# Mutating a minibinder against Immunity protein 51

The target is Immunity protein 51 of a Bacillota polymorphic toxin system, or possibly one domain of it.

Target sequence: MKKVKIYLDYHCFPVWIYNENGELINNDLPKELMEDKEVDNVFVEIQNFYDGLFIDNSIEFKYNGFKSDLDRQRFLKMIEEAINLIKSKLDDSYIIEQKIDI

Starting binder sequence: DSFFEMSERMKEIFEELSRMAREEGVPKEEAISIAREALGKFASDEEIERFVAHLLVYAFPNERFLSLR

The site includes a target stretch from Glu23 to Asn26, which meets binder helices 2 and 3. Helix 3 also reaches target Cys12, Trp16 and Tyr18, helix 4 lies against target Phe13, Asp28, Asp40 and Val44, and the binder's N-terminal loop touches target Asp9 and Phe61.

All structures and outcomes here are predictions from a model, untested by experiment. The 69-residue starting binder serves as the current lead until a design outranks it.

## Arg36Phe

Arg36, in helix 2, rests against target Glu23 and hydrogen-bonds to the backbone of target Leu24. Where does the Arg36Phe variant land relative to the current lead?

Result: Far below it in the predictions. The model cannot place the variant reliably, perhaps because a phenyl ring can neither donate that hydrogen bond nor complement the nearby acid.

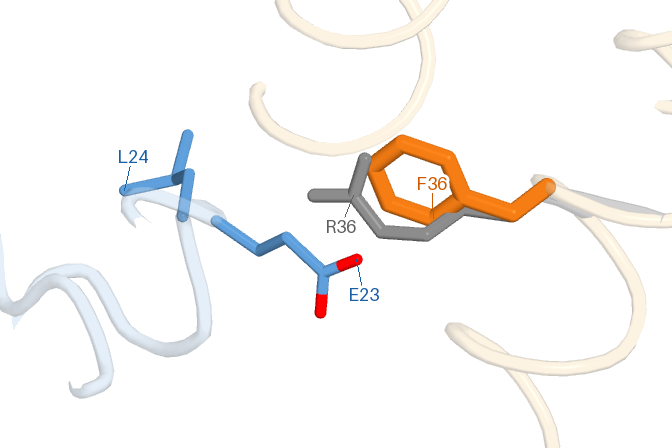
Arg36Phe laid onto the earlier pose near target Glu23 and Leu24, with the old side chain gray, the new one orange and target residues blue. These views use one predicted model apiece and draw its polar contacts as dashes; the text goes by what most predictions agree on, which may be fewer bonds.

## Phe65Glu

Phe65, in helix 4, lies against target Phe13, Val44 and Gln47. Following Phe65Glu, how does binding compare with that of the current lead?

Result: Predicted binding is comparable, and the lead stays. Glu65 has no lasting contact, and the binder shifts. New interactions, including a salt bridge from binder Glu49 to target Lys5, may offset the lost packing.

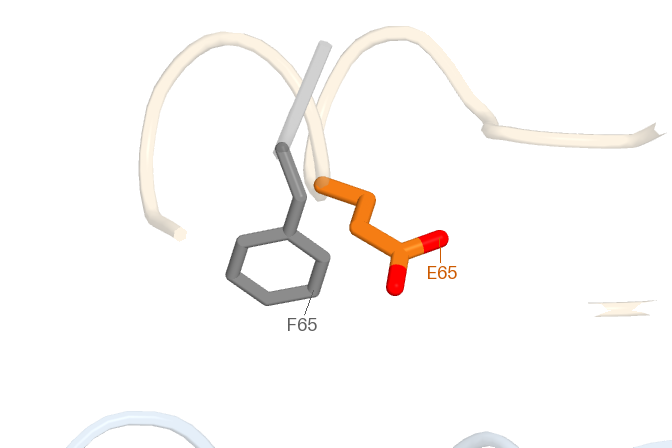
Phe65Glu, with the old binder laid onto the new pose and no target residue close enough to draw.

## Asp1Gln/Glu49Asp

The backbone of N-terminal Asp1 hydrogen-bonds to target Asp9, while Glu49 in helix 3 bonds to target Tyr18. Does Asp1Gln/Glu49Asp make the design less effective at binding?

Result: No, it is predicted to be more effective and becomes the lead. Gln1 has no steady partner, and Asp49 sits against target Leu24. The binder shifts, bringing its Arg50 and His54 to target Asp9. That may explain the gain, though neither mutation can be credited alone.

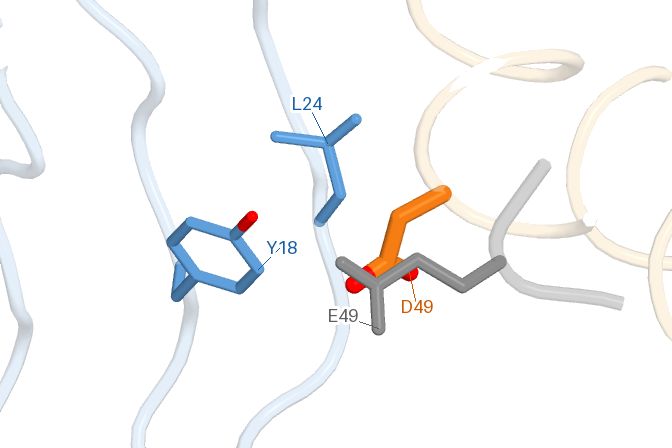
Glu49Asp with target Tyr18 and Leu24.

## Arg50Lys/Arg64Lys

Arg50 in helix 3 forms a salt bridge with target Asp9. Arg64 in helix 4 pairs with target Asp28 and Asp40 and contacts target Met34. Where does Arg50Lys/Arg64Lys land against the current lead?

Result: Far below it, as modelled. Lys50 turns to target Tyr7, and Lys64 keeps only a hydrogen bond to the backbone of target Met34. The salt bridges vanish despite the preserved charges, suggesting that arginine's reach and forked tip matter at one or both positions.

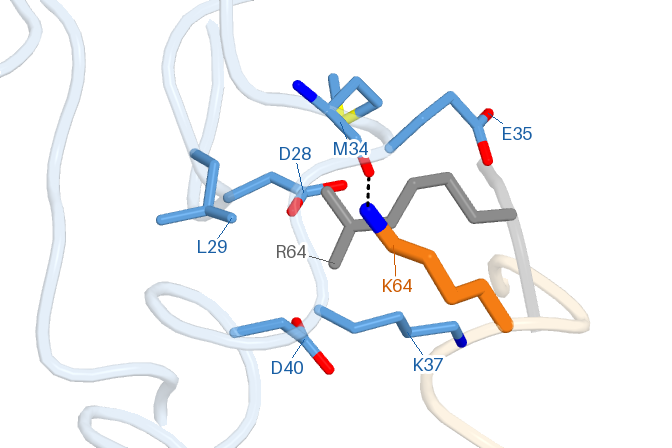
Arg64Lys with target residues including Asp28, Met34 and Asp40.

## Phe4His

Phe4, in the N-terminal loop, only grazes target Asp9. After Phe4His, how does the binder compare with the current lead?

Result: It is expected to bind comparably and is not kept. His4 hydrogen-bonds to target Asp56 and leans on target Phe61, but binder Arg69 loses its salt bridges to target Asp28 and Asp40. The changes may cancel.

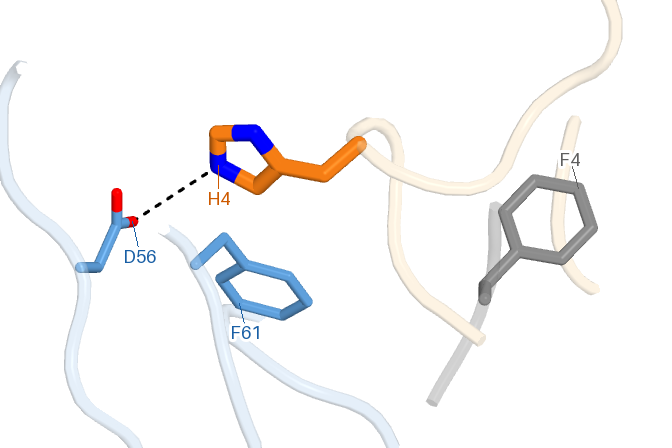
Phe4His with target Asp56 and Phe61, the old binder laid onto the new pose.

## Ala53Arg

Ala53, in helix 3, nestles against target Trp16 and Asn27. Does Ala53Arg render the binder less effective?

Result: Yes, far less effective in the prediction. No dependable bound arrangement emerges. A space that suits a methyl group probably cannot hold a long, charged side chain.

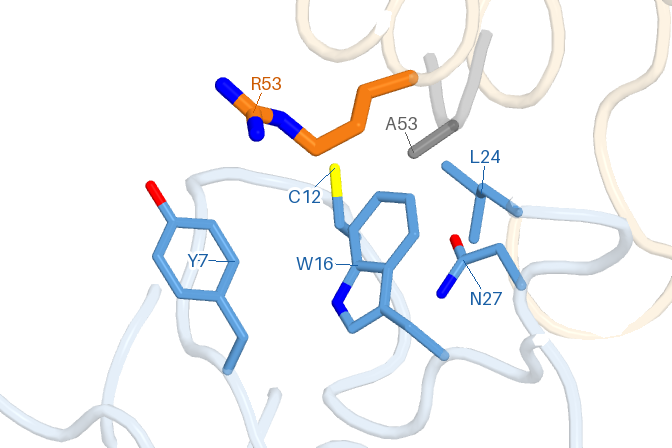
Ala53Arg among target Tyr7, Cys12, Trp16, Leu24 and Asn27.

## Asp49Met/Glu63Asn

Asp49 touches target Leu24, while Glu63 in helix 4 has no regular target partner. Where does Asp49Met/Glu63Asn rank relative to the current lead?

Result: Far below it in the model, with an uncertain placement. Each mutation removes a negative charge, but without reliable contacts the cause cannot be traced to either.

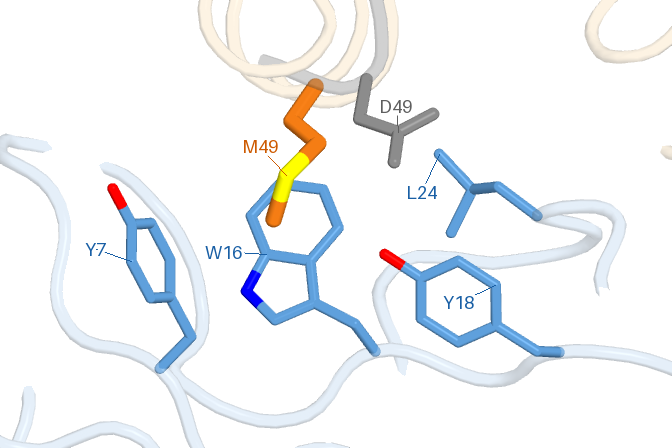
Asp49Met with target Tyr7, Trp16, Tyr18 and Leu24.

## Val52Ser

Val52, in helix 3, presses against target Leu24. Following Val52Ser, how does binding compare with the current lead's?

Result: Predicted binding is worse. Ser52 hardly reaches that leucine, so the smaller, polar side chain likely gives up useful hydrophobic contact.

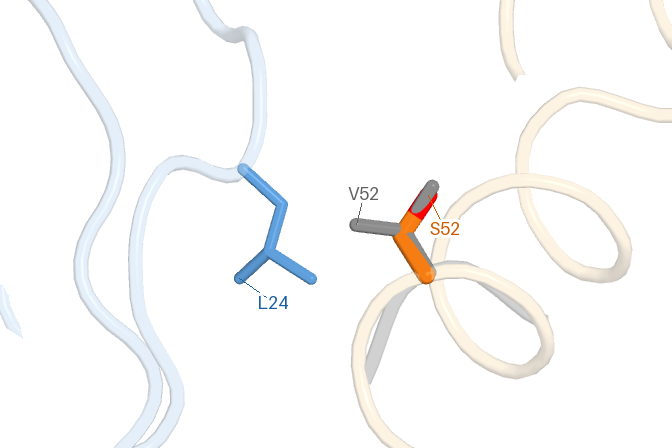
Val52Ser beside target Leu24.

## Ile32Leu

Ile32, in helix 2, rests on target Ile25. Is the binder less effective with Ile32Leu?

Result: No, it is modelled as more effective and becomes the lead. Leu32 only brushes target Leu24 and Ile25. Elsewhere, binder Arg64 gains contact with target Phe13, while binder Arg69 loses that contact and its salt bridges. These changes do not readily explain the gain.

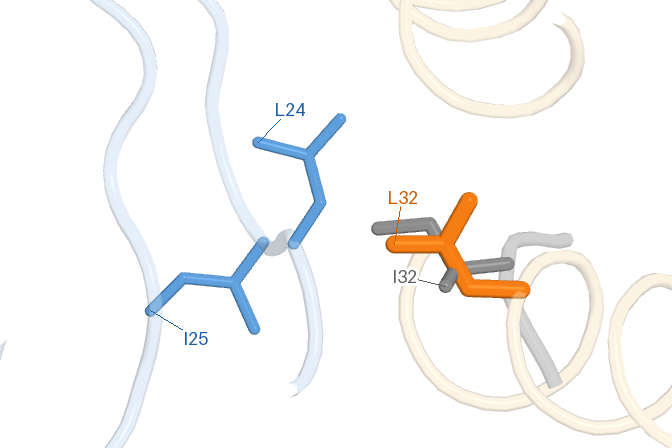
Ile32Leu beside target Leu24 and Ile25.

## Phe3Tyr/Arg50Phe

Loop residue Phe3 sits among target Tyr10, Phe54 and Phe61, and Arg50 pairs with target Asp9. Where does Phe3Tyr/Arg50Phe land relative to the current lead?

Result: It is predicted to fall far below. Neither new residue holds a contact, the binder shifts, and its His54 loses the hydrogen bond to target Asp9. Lost aromatic packing, the lost salt bridge or both could be responsible.

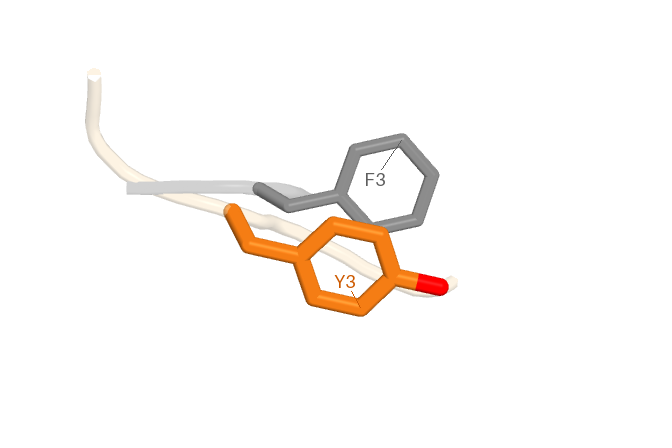
Phe3Tyr, with the old binder laid onto the new pose and no target residue near enough to show.

## Ser67Arg

Ser67, in helix 4, makes no persistent contact with the target. With Ser67Arg, how does the binder compare with the current lead?

Result: Computed binding is comparable, so the lead stays. Arg67 only skims target Asp40, apparently too lightly to help.

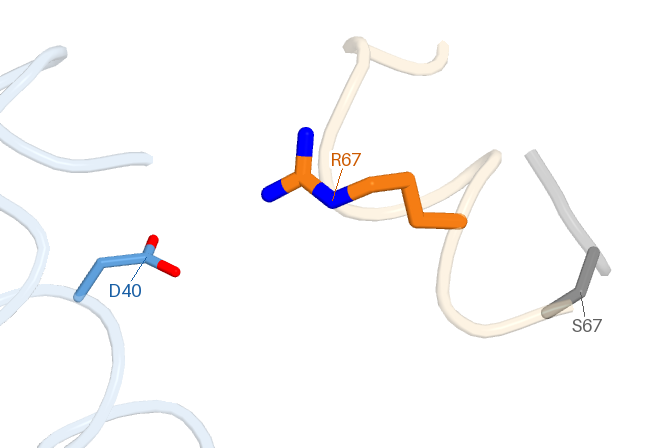
Ser67Arg near target Asp40, the old binder laid onto the new pose.

## Phe3Trp

Phe3 contacts the aromatic target residues Tyr10, Phe54 and Phe61. Does Phe3Trp make the binder less effective?

Result: No, it is predicted to be about equally effective and is not kept. Trp3 still meets target Phe54 and Phe61, though not Tyr10. The larger ring seems tolerated without adding anything.

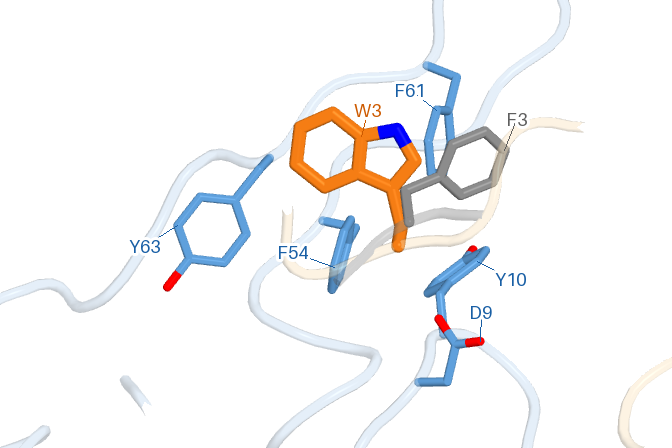
Phe3Trp with target Asp9, Tyr10, Phe54, Phe61 and Tyr63.

## His54Asn

His54, in helix 3, hydrogen-bonds to target Asp9 and lies against target Cys12. Where does His54Asn stand relative to the current lead?

Result: Far below it, by prediction. Asn54 keeps neither interaction, and as the binder shifts, its Asp49 leaves target Tyr18. Asparagine can form hydrogen bonds, but probably lacks the reach and ring surface needed here.

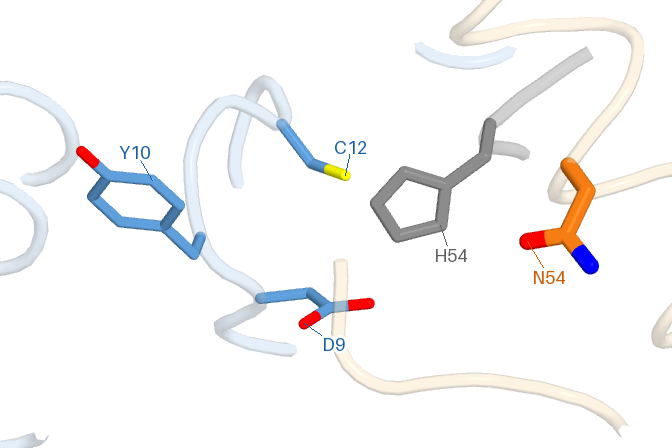
His54Asn with target Asp9, Tyr10 and Cys12.

## Phe65Asn

In the current lead, Phe65 touches only target Phe13. Following Phe65Asn, how does binding compare?

Result: The design is predicted to bind better and takes the lead. Asn65 has no stable partner, so contacts do not explain the gain. Together with the neutral Phe65Glu, this suggests that the ring is dispensable.

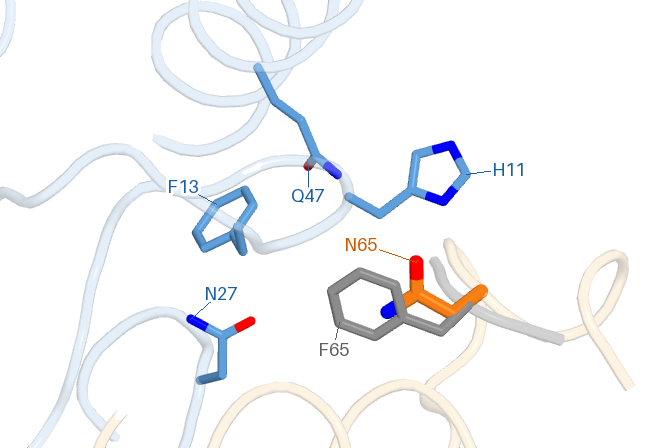
Phe65Asn with target His11, Phe13, Asn27 and Gln47.

## His54Trp

His54 still links target Asp9 and Cys12. Does His54Trp render the binder less effective?

Result: Yes, less effective in the model. Trp54 makes only glancing contact with target Asp9, Tyr10 and Cys12, although binder Tyr58 gains a hydrogen bond to target His11. Since smaller and larger replacements both lose ground, histidine's particular geometry seems to matter.

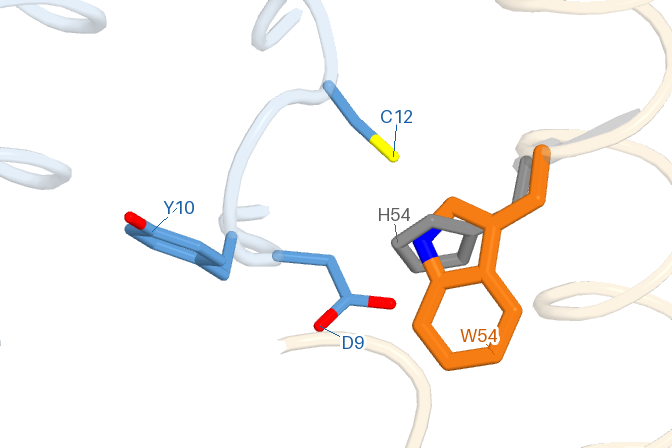
His54Trp with target Asp9, Tyr10 and Cys12.

## Arg36Glu

Arg36 now forms a salt bridge with target Glu23, alongside its bond to the backbone of target Leu24. Where does Arg36Glu land against the current lead?

Result: Far below it as computed, with no trustworthy placement. Glutamate likely repels target Glu23, but uncharged phenylalanine also fares badly, so losing arginine's interactions may be enough.

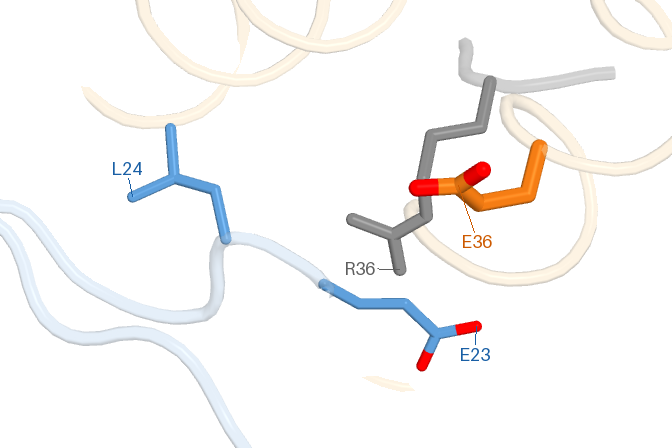
Arg36Glu with target Glu23 and Leu24.

## Leu66Lys

Leu66, in helix 4, has no consistent target contact. After Leu66Lys, how does the binder compare with the current lead?

Result: Expected binding is comparable, and the lead is unchanged. Lys66 finds no partner either, which suggests a position outside the interface.

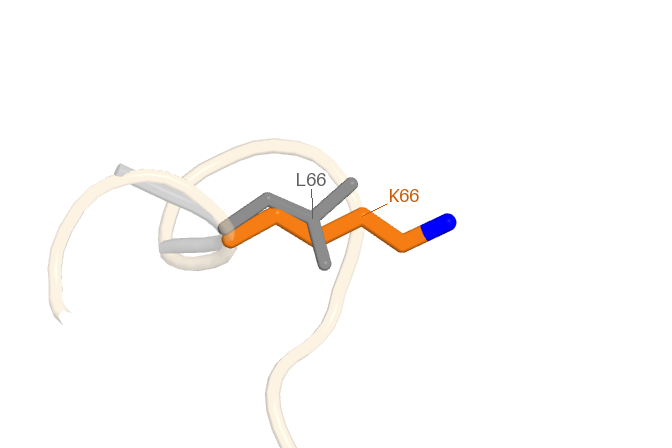
Leu66Lys, with no target residue close enough to draw.

## Ser67Arg with Asn65 present

Ser67 still lacks a steady partner, but the current lead now carries Phe65Asn. Does Ser67Arg make this binder less effective?

Result: No, it is predicted to be more effective and is carried forward. Arg67 forms a salt bridge with target Asp40 and lies against target Val44. Binder Glu46 also pairs with target Lys99, and binder Asn62 bonds to the backbone of target Asn27. The change at position 65 may let helix 4 settle where arginine can reach the acid.

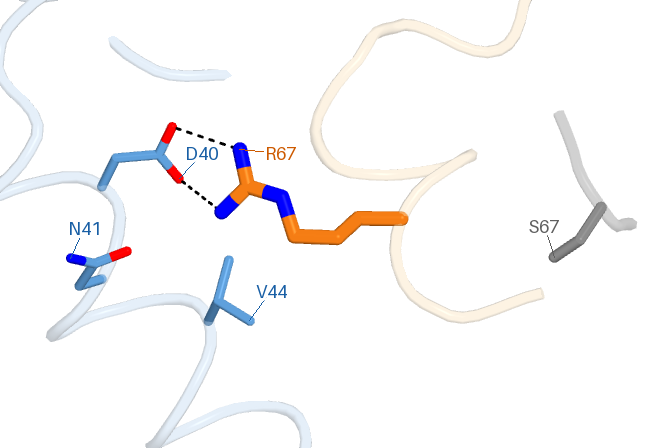
Ser67Arg with target Asp40, Asn41 and Val44, the old binder laid onto the new pose.

## Val57Arg

Val57, in helix 3, sits against target Cys12. Where does Val57Arg land relative to the current lead?

Result: Far below it in the predictions. Arg57 reaches target His11 and hydrogen-bonds to its backbone, but binder Lys28, Arg36 and His54 lose polar links to target Asn26, Glu23 and Asp9, respectively. The long side chain probably disturbs the wider fit.

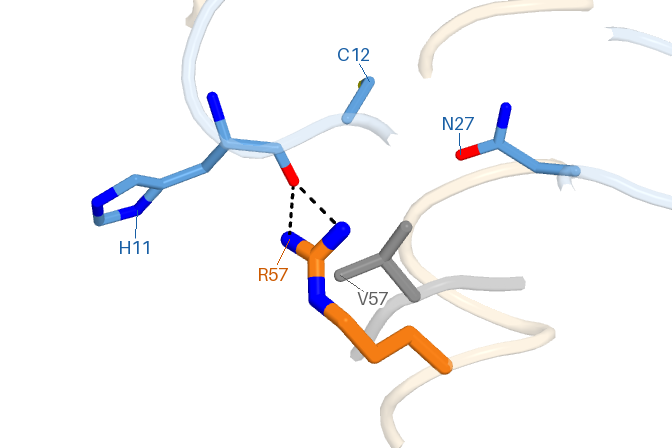
Val57Arg with target His11, Cys12 and Asn27.

## What this target wants from a binder

The best design carries Asp1Gln/Ile32Leu/Glu49Asp/Phe65Asn/Ser67Arg. It ranks far above the start, with a confidently predicted interface.

Final sequence: QSFFEMSERMKEIFEELSRMAREEGVPKEEALSIAREALGKFASDEEIDRFVAHLLVYAFPNERNLRLR

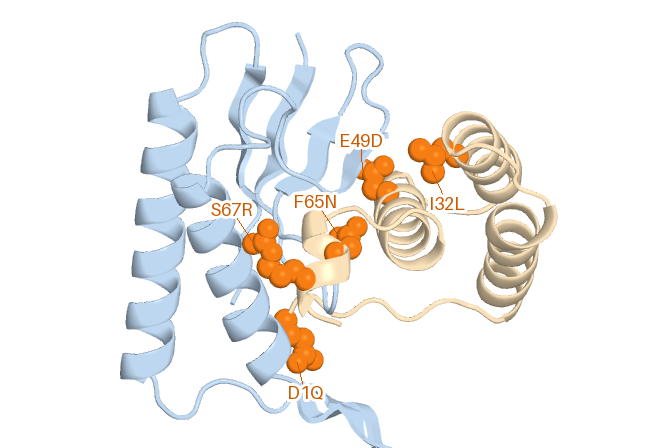
The final complex, with the target pale blue, the binder pale orange and side chains that differ from the start as orange spheres.

The predictions favor well-placed partners for the target's acids: binder Arg36 for target Glu23, His54 for target Asp9 and, with Asn65 present, Arg67 for target Asp40. Binder Arg50 and Arg64 also form salt bridges, although their value is inferred only from paired mutations.

For packing, the predictions favor compact, nonpolar side chains on helix 3: Val52 against target Leu24, Ala53 against target Trp16 and Val57 against target Cys12. Around these, the preferred binder has leucine at 32, aspartate at 49 (introduced together with Gln1), and phenylalanine or tryptophan at 3 to meet target Phe54 and Phe61. Binder positions 4, 65 and 66 tolerate the polar replacements tried.

The predictions argue against arginine at binder positions 53 or 57, serine at 52, replacing Arg36 or His54, and assuming that lysine can stand in for arginine.